# Designing an antibody against an ABM domain-containing protein

The target is an ABM domain-containing protein from Streptosporangiaceae.

Target sequence: MKPAPGIYGLLTVFTLLDGSGEAFDKLAEETVEAVQRNEPDTLLFVCHAVKSAPLQRIVYELYRDEVGYGEHQRQPHMERFATERVKYVLAANVIELSVNAAKVVPLPTRTVL

Starting antibody Fv: VH: QVQLVQSGAEVKKPGSSVKVSCKASGGTLRLHKISWVRQAPGQGLEWMGWIKPVGGATNYAQKFQGRVIITADESSNTAYMELNSLKSEDTAVYYCAKLIDLSKLFSNPGSDLDEDIWGQGTMVTVSS VL: DIVLTQTPLSLPVSLGDQASISCRSSQSLDDDDEVTFLHWYLQKPGQSPKLLIYKVSDRYSGVPDRFSGSGSGTDFTLKISRVEAEDLGVYFCSQERILKSITFGAGTKLELK

Structure prediction before any mutation:
């Protein structure tokens, strides 16, 4: 099935400052948790380590539409993420996306023992 | 290279409103944060607020809260600043600017540094 | 709001002089709870302001190395090691609270004696 028109996507490649990986990842994890709780119009928010580039992270985002992206930007946890990551990030490259085709299911969760 | 071109000078009466435009060329406004800064004659710089064109998020300086409206029209690649209830002390040159955005740290794909780009300024004169 | 106080307001020089401009903030910019940066701009007569120094000491692209910035906390300094005619104009310090507010100092006019 084709996705609904107007789904707004972003792909951000972060280059981190030396030694900042753990701190960035902790901030990103806290941000993802807040997105899960508070953003019904954020369809995907996925943070990636880049296996071949230890100082890079990729965040892939999908929003119901550009209004949903605006709601995301206004969230206190997103203001915090944008502000605090300045301490860890050397560069960010942002690519706007539209969705042509997709398959999405919930990711498996980590089993806590 | 992005350039910001502003609308022409305006003469307004007290109590009226002004809307200044800021058109980008050589690039898109979409992923940038656009600020408005004014300068009264012989005075310093005053930040008025910014807009993120995609999503429409704004933040206004407390001094202008309630009087300023900043908008963007993505189809025309243009930002706007509207100032209401004009007074003589609003006489100033009004600049739009894409200031360096450290929260994104190089918002352009492949760029090592964000660019600092200012419009040419728009003189607004408020007189009876 | 953070208030920035520049001294002096007018700085007469001869070409070739060393020049020093002070900017003091009403609050420390080193607060861990807010990410705040200090920048320096030059505005020549009839022109828009142009960025010279960002994040206290980083020179913007194309800015000559005779310009240097330093400072921390509440006290910041811009130095010009050898003033040239193209350096004349009004210098503004500014502070940026990431995603919040920007304020400017009143300016320092660098002018010939």
């Amino acid at each position: 099935m084709k996705p609904a028109p107007g789904i707004y996507g972003l792909l951000t490649v972060f280059t981190l400052l030396d030694g900042s990986g753990e701190a960035f990842d902790k901030l990103a994890e806290e941000t993802v948790e807040a997105v899960q709780r508070n953003e019904p119009d954020t369809l995907l928010f996925v943070c990636h380590a880049v296996k071949s580039a230890p100082l890079q992270r990729i965040v892939y985002e999908l929003y119901r539409d550009e209004v949903g992206y605006g709601e995301h930007q206004r969230q206190p946890h997103m203001e915090r993420f944008a502000t605090e990551r300045v301490k860890y990030v050397l560069a960010a490259n942002v690519i706007e996306l539209s969705v042509n085709a997709a398959k999405v299911v919930p990711l498996p969760t980590r089993t806590v023992l | 290279q992005v350039q910001l071109v502003q609308s022409g000078a305006e003469v307004k009466k007290p109590g009226s409103s002004v809307k200044v435009s800021c058109k980008a060329s050589g690039g898109t406004l979409r992923l940038h944060k656009i600020s408005w800064v004014r300068q009264a004659p012989g005075q310093g710089l005053e930040w008025m607020g910014w807009i993120k064109p995609v999503g429409g998020a704004t933040n206004y300086a407390q001094k202008f809260q309630g009087r300023v409206i900043i908008t963007a029209d993505e189809s025309s690649n243009t930002a706007y600043m509207e100032l209401n209830s004009l007074k003589s002390e609003d006489t100033a040159v009004y600049y739009c600017a894409k200031l360096i955005d450290l929260s994104k740290l190089f918002s352009n794909p492949g760029s090592d540094l964000d660019e600092d780009i200012w419009g040419q300024g728009t003189m607004v004169t408020v007189s009876s | 709001d953070i208030v920035l106080t520049q001294t002096p307001l007018s700085l007469p020089v001869s070409l070739g002089d060393q020049a020093s401009i002070s900017c003091r903030s009403s609050q420390s910019l080193d607060d861990d709870d807010e990410v705040t940066f200090l920048h320096w701009y030059l505005q020549k007569p009839g022109q828009s302001p142009k960025l010279l120094i960002y994040k206290v000491s980083d020179r913007y692209s194309g800015v000559p190395d005779r310009f240097s910035g330093s400072g921390s906390g509440t006290d910041f300094t811009l130095k010009i090691s050898r003033v040239e005619a193209e350096d004349l104009g009004v210098y503004f310090c500014s502070q940026e609270r990431i995603l919040k507010s920007i304020t400017f100092g009143a300016g320092t006019k660098l002018e010939l004696k």

All structures and binding changes here are computational predictions, not experimental observations.

## Heavy-chain CDR2

What does H:V54L do to the starting design? (H: and L: mark the antibody's heavy and light chains, each numbered sequentially; unprefixed residues are the target's.) The modelled interaction gets weaker. Valine packs against Y8, E66 and Y69, whereas the leucine variant has no reliable pose. Leucine is longer and branches farther from the backbone, so it may fit poorly here.

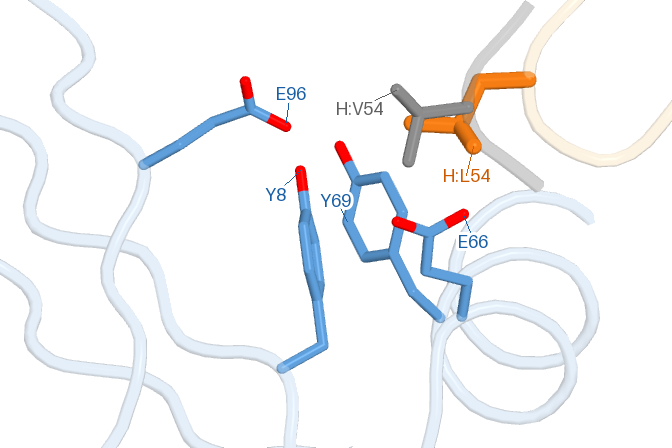
H:V54L beside Y8, E66, Y69 and E96, with the old side chain gray, the new one orange and target residues blue. Only one of the repeated predictions is pictured each time, with dashes for its possible hydrogen bonds; the text follows the consensus of the predictions, so the two can differ.

How does H:K52M fare? Predicted affinity is higher, making this the best design so far. Lysine only grazes Q73, while methionine packs against it, although L:V35 loses contact with V86. A flexible, uncharged side chain probably settles more easily against this helix.

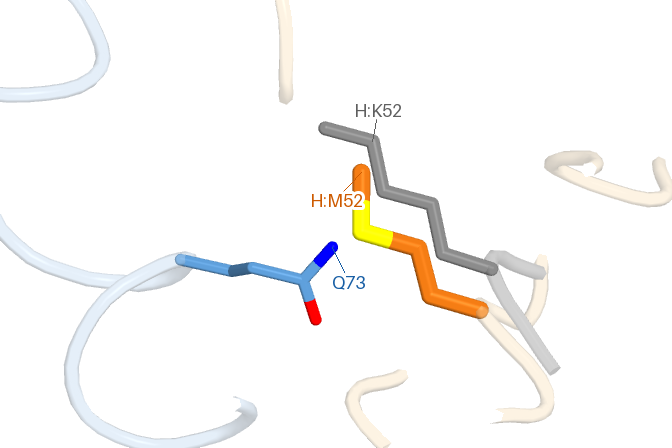
H:K52M with target residue Q73.

## The CDR3 loops and heavy-chain CDR1

What follows from L:I98Y? The predicted effect is about neutral, so isoleucine stays. Tyrosine keeps the packing on A82, trades T83 for E79 and hydrogen-bonds to the Q73 backbone. The gains and losses seem to cancel.

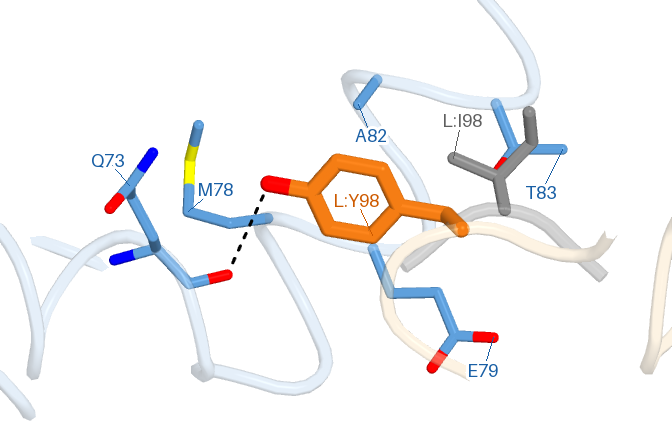
L:I98Y with Q73, M78, E79, A82 and T83.

Does H:F106N make a difference? Predicted affinity hardly moves, and the substitution is set aside. Phenylalanine brushes V94, and asparagine lies just as loosely beside L90, A91 and A92.

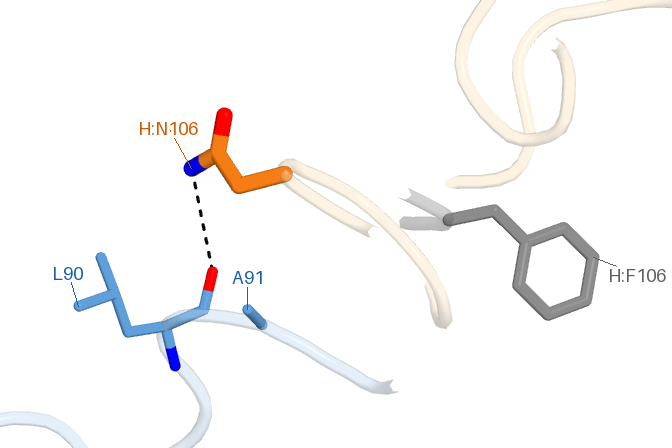
H:F106N with L90 and A91.

What happens with H:R30S? It is predicted to weaken binding greatly. This CDR1 arginine forms salt bridges with E66 and E96, and the serine variant finds no dependable pose. Short, neutral serine cannot span two carboxylates, which suggests that the arginine anchors the complex.

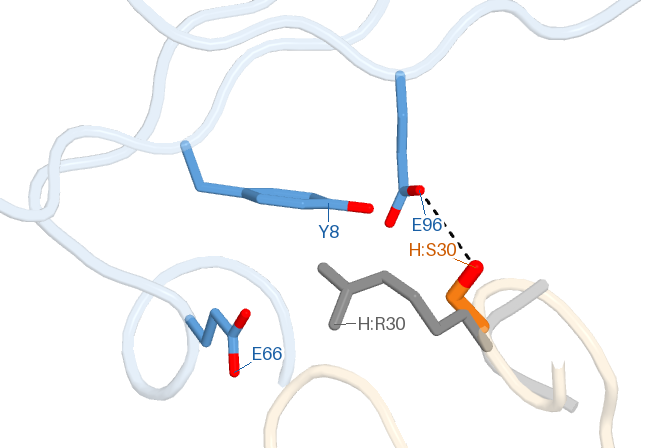
H:R30S with Y8, E66 and E96.

How does H:F106L compare with the best design so far? The modelled interaction gets much weaker, with no convincing pose. Phenylalanine's faint contact with V94 does not explain this, and since asparagine is tolerated, neither does losing the aromatic ring.

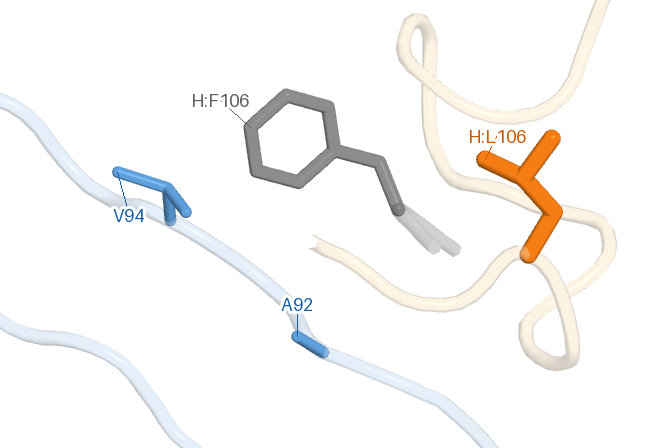
H:F106L with A92 and V94.

What do H:I100L, H:K104W, H:F106N and H:S107T do together? Their predicted effect is positive, and all four are carried forward. Where lysine only skims R85 and A92, H:W104 packs against T12, A92 and V94, a largely nonpolar strand surface that plausibly suits a broad ring. H:N106 now rests on A91, while position H:100 stays off the target and H:107 stays loosely near A92 and N93.

In CDR2, H:G56 gains a backbone hydrogen bond to R74, and H:A57 meets G70. Tryptophan is a tempting explanation, but this round cannot assign credit to one substitution.

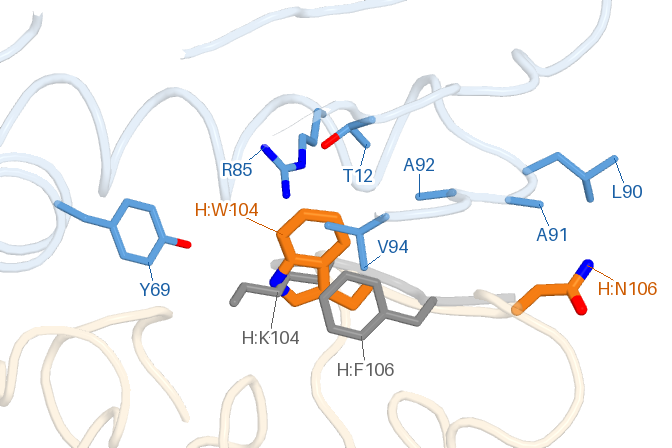
H:K104W and H:F106N with T12, R85, L90, A91, A92 and V94.

## Heavy-chain CDR2 and light-chain CDR1

Where does H:A57L lead? Predicted affinity is lower. Alanine sits against G70 and R74, whereas leucine lies against Q73 and R74. Elsewhere, H:S103 and L:I98 lose A82, and L:F37 loses T83. Glycine lets a small partner approach the helix closely, so the extra bulk may shift the antibody.

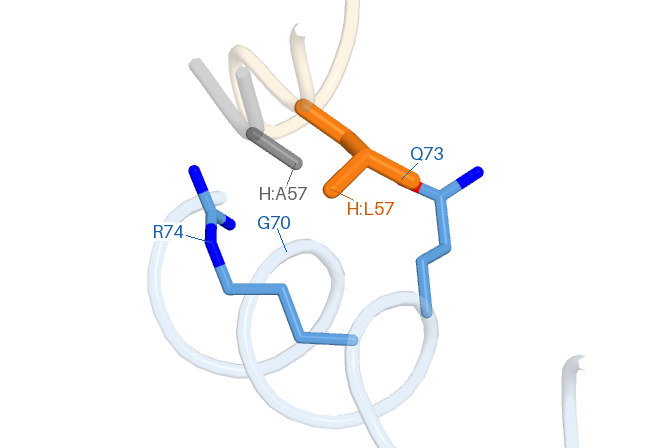
H:A57L with G70, Q73 and R74.

What is the effect of L:T36I? The modelled interaction gets stronger, and the substitution is kept. Neither side chain makes lasting contact with the target, yet H:N106 and H:N108 gain backbone-to-backbone hydrogen bonds with A92, and L:V35 moves from T83 to V86. The effect is presumably indirect, perhaps through the way the loops sit together.

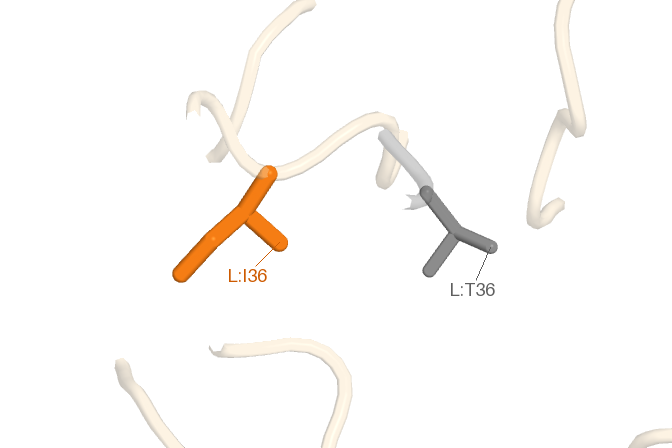
L:T36I, with no target residue close enough to draw.

## Across the binding loops

How do H:L99G, H:S103W, H:T107G and L:D33N fare as a set? They are predicted to weaken binding sharply. Position H:99 stays off the target, and H:W103 keeps serine's contacts with A82 and R85. However, H:G107 gives up threonine's packing on V94, and L:N33 loses aspartate's backbone hydrogen bond to K87.

Packing also disappears between H:A57 and G70, H:L102 and V86, and H:W104 and T12. Two new glycines could loosen heavy-chain CDR3, though no single cause is isolated.

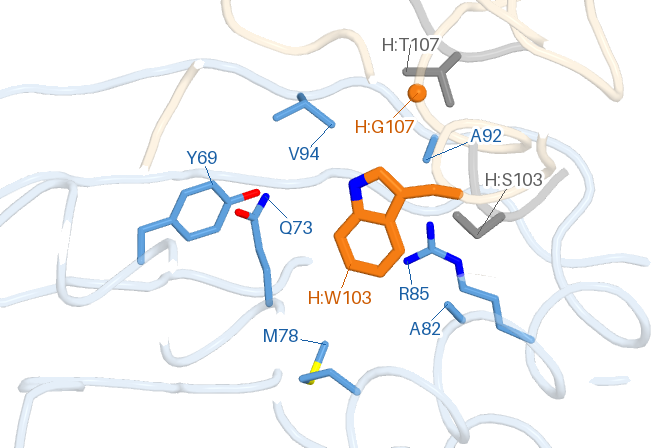
H:S103W and H:T107G with Y69, Q73, M78, A82, R85, A92 and V94.

What comes of H:P53T? Predicted affinity is essentially unchanged, and proline stays. Neither residue engages the target steadily. H:R30 loses its packing on E96 at little apparent cost.

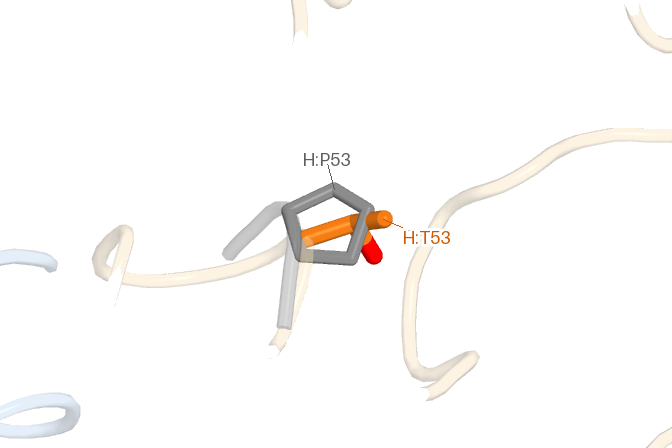
H:P53T, with no target residue near enough to show.

What about H:V54I, H:S103E, H:T107Y and H:L113W together? The predicted effect is negative. Isoleucine, branched near the backbone like valine, preserves the contacts with Y8, E66 and Y69. H:Y107 even adds a hydrogen bond to R85 and packing on A92.

Against that, H:E103 loses serine's packing on A82 and backbone hydrogen bond to R85, and H:W113 loses a faint contact with V94. H:L31, H:L102 and H:W104 slip off V94, V86 and T12, respectively. These scattered losses seem to outweigh the gains.

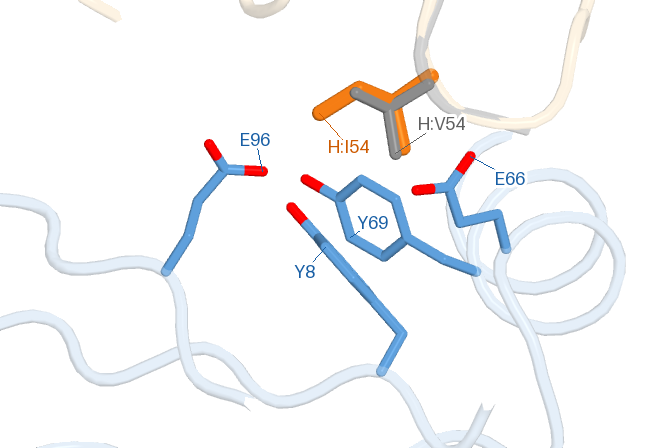
H:V54I with Y8, E66, Y69 and E96.

How does the design respond to H:L31H, H:G55N, H:L105V and L:L99N? Predicted affinity is far lower, and no trustworthy pose emerges. Beforehand, H:L31 packs on V94 and E96, and L:L99 on M78, E79 and A82. H:G55 lies loosely by the helix around G70, and H:L105 by the L90 to A92 strand. Making both well-packed leucines polar is a plausible cause, but the four effects cannot be separated.

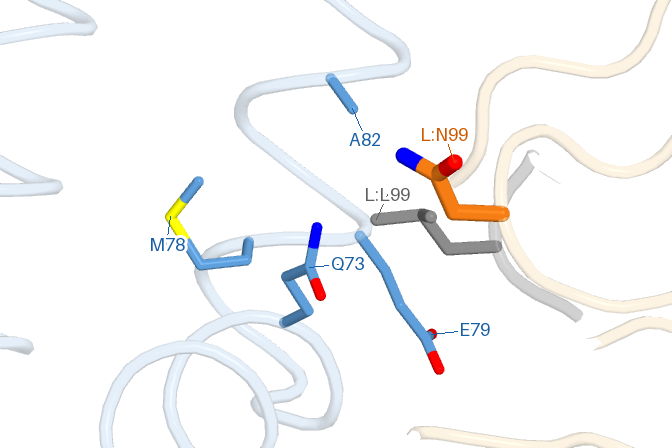
L:L99N with Q73, M78, E79 and A82.

What results from H:L102N, H:N106F, H:P109I and L:K100R? The modelled interaction gets weaker. H:N102 loses leucine's packing on V86, and H:F106 forfeits asparagine's packing on A91 and hydrogen bonds to the L90 and A92 backbones. H:I109 gains a backbone hydrogen bond with A92 and packing on N93, while L:R100 adds a salt bridge to E79.

H:W104 leaves T12 for V89, L90 and A91, H:L31 loses V94, and L:L99 loses A82. The new bonds apparently do not make up for this rearrangement.

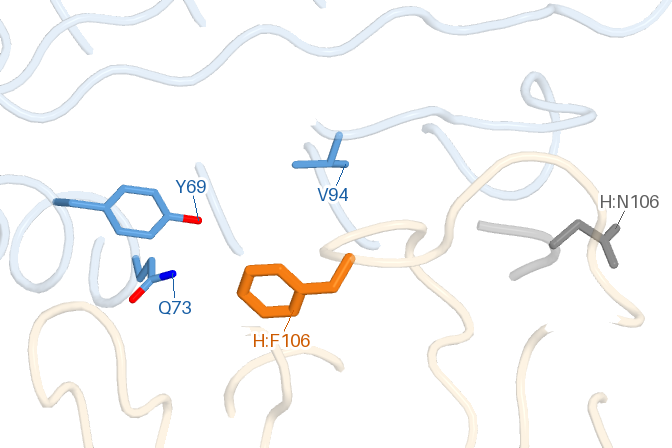
H:N106F with Y69, Q73 and V94.

## The whole interface

The best design overall carries H:K52M, H:I100L, H:K104W, H:F106N, H:S107T and L:T36I. Its predicted affinity is much higher than the starting design's, with moderate confidence in the modelled interface.

Final sequence: VH: QVQLVQSGAEVKKPGSSVKVSCKASGGTLRLHKISWVRQAPGQGLEWMGWIMPVGGATNYAQKFQGRVIITADESSNTAYMELNSLKSEDTAVYYCAKLLDLSWLNTNPGSDLDEDIWGQGTMVTVSS VL: DIVLTQTPLSLPVSLGDQASISCRSSQSLDDDDEVIFLHWYLQKPGQSPKLLIYKVSDRYSGVPDRFSGSGSGTDFTLKISRVEAEDLGVYFCSQERILKSITFGAGTKLELK

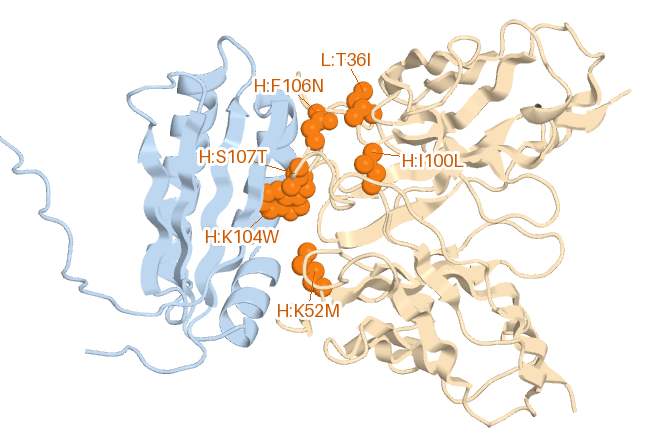
The final complex, with the target pale blue, the antibody pale orange and substituted side chains as orange spheres.

The predictions favor a long, positive side chain at H:30 to bridge E66 and E96. Along the helix from E66 to R74, they favor valine at H:54, methionine at H:52 and a small alanine at H:57.

On the strands, the favored arrangement puts tryptophan at H:104 against T12, A92 and V94, with asparagines at H:106 and H:108 hydrogen-bonding to the target backbone. Nonpolar H:L31, H:L102 and L:L99 cover V94, V86 and the M78 to A82 patch, respectively. Support for these positions comes mainly from contacts and combined substitutions. Isoleucine at L:36 is favored without touching the target.

The predictions argue against serine at H:30, leucine at H:54, H:57 or H:106, and combinations that add a new bond while disturbing established packing, especially that of H:W104 on T12.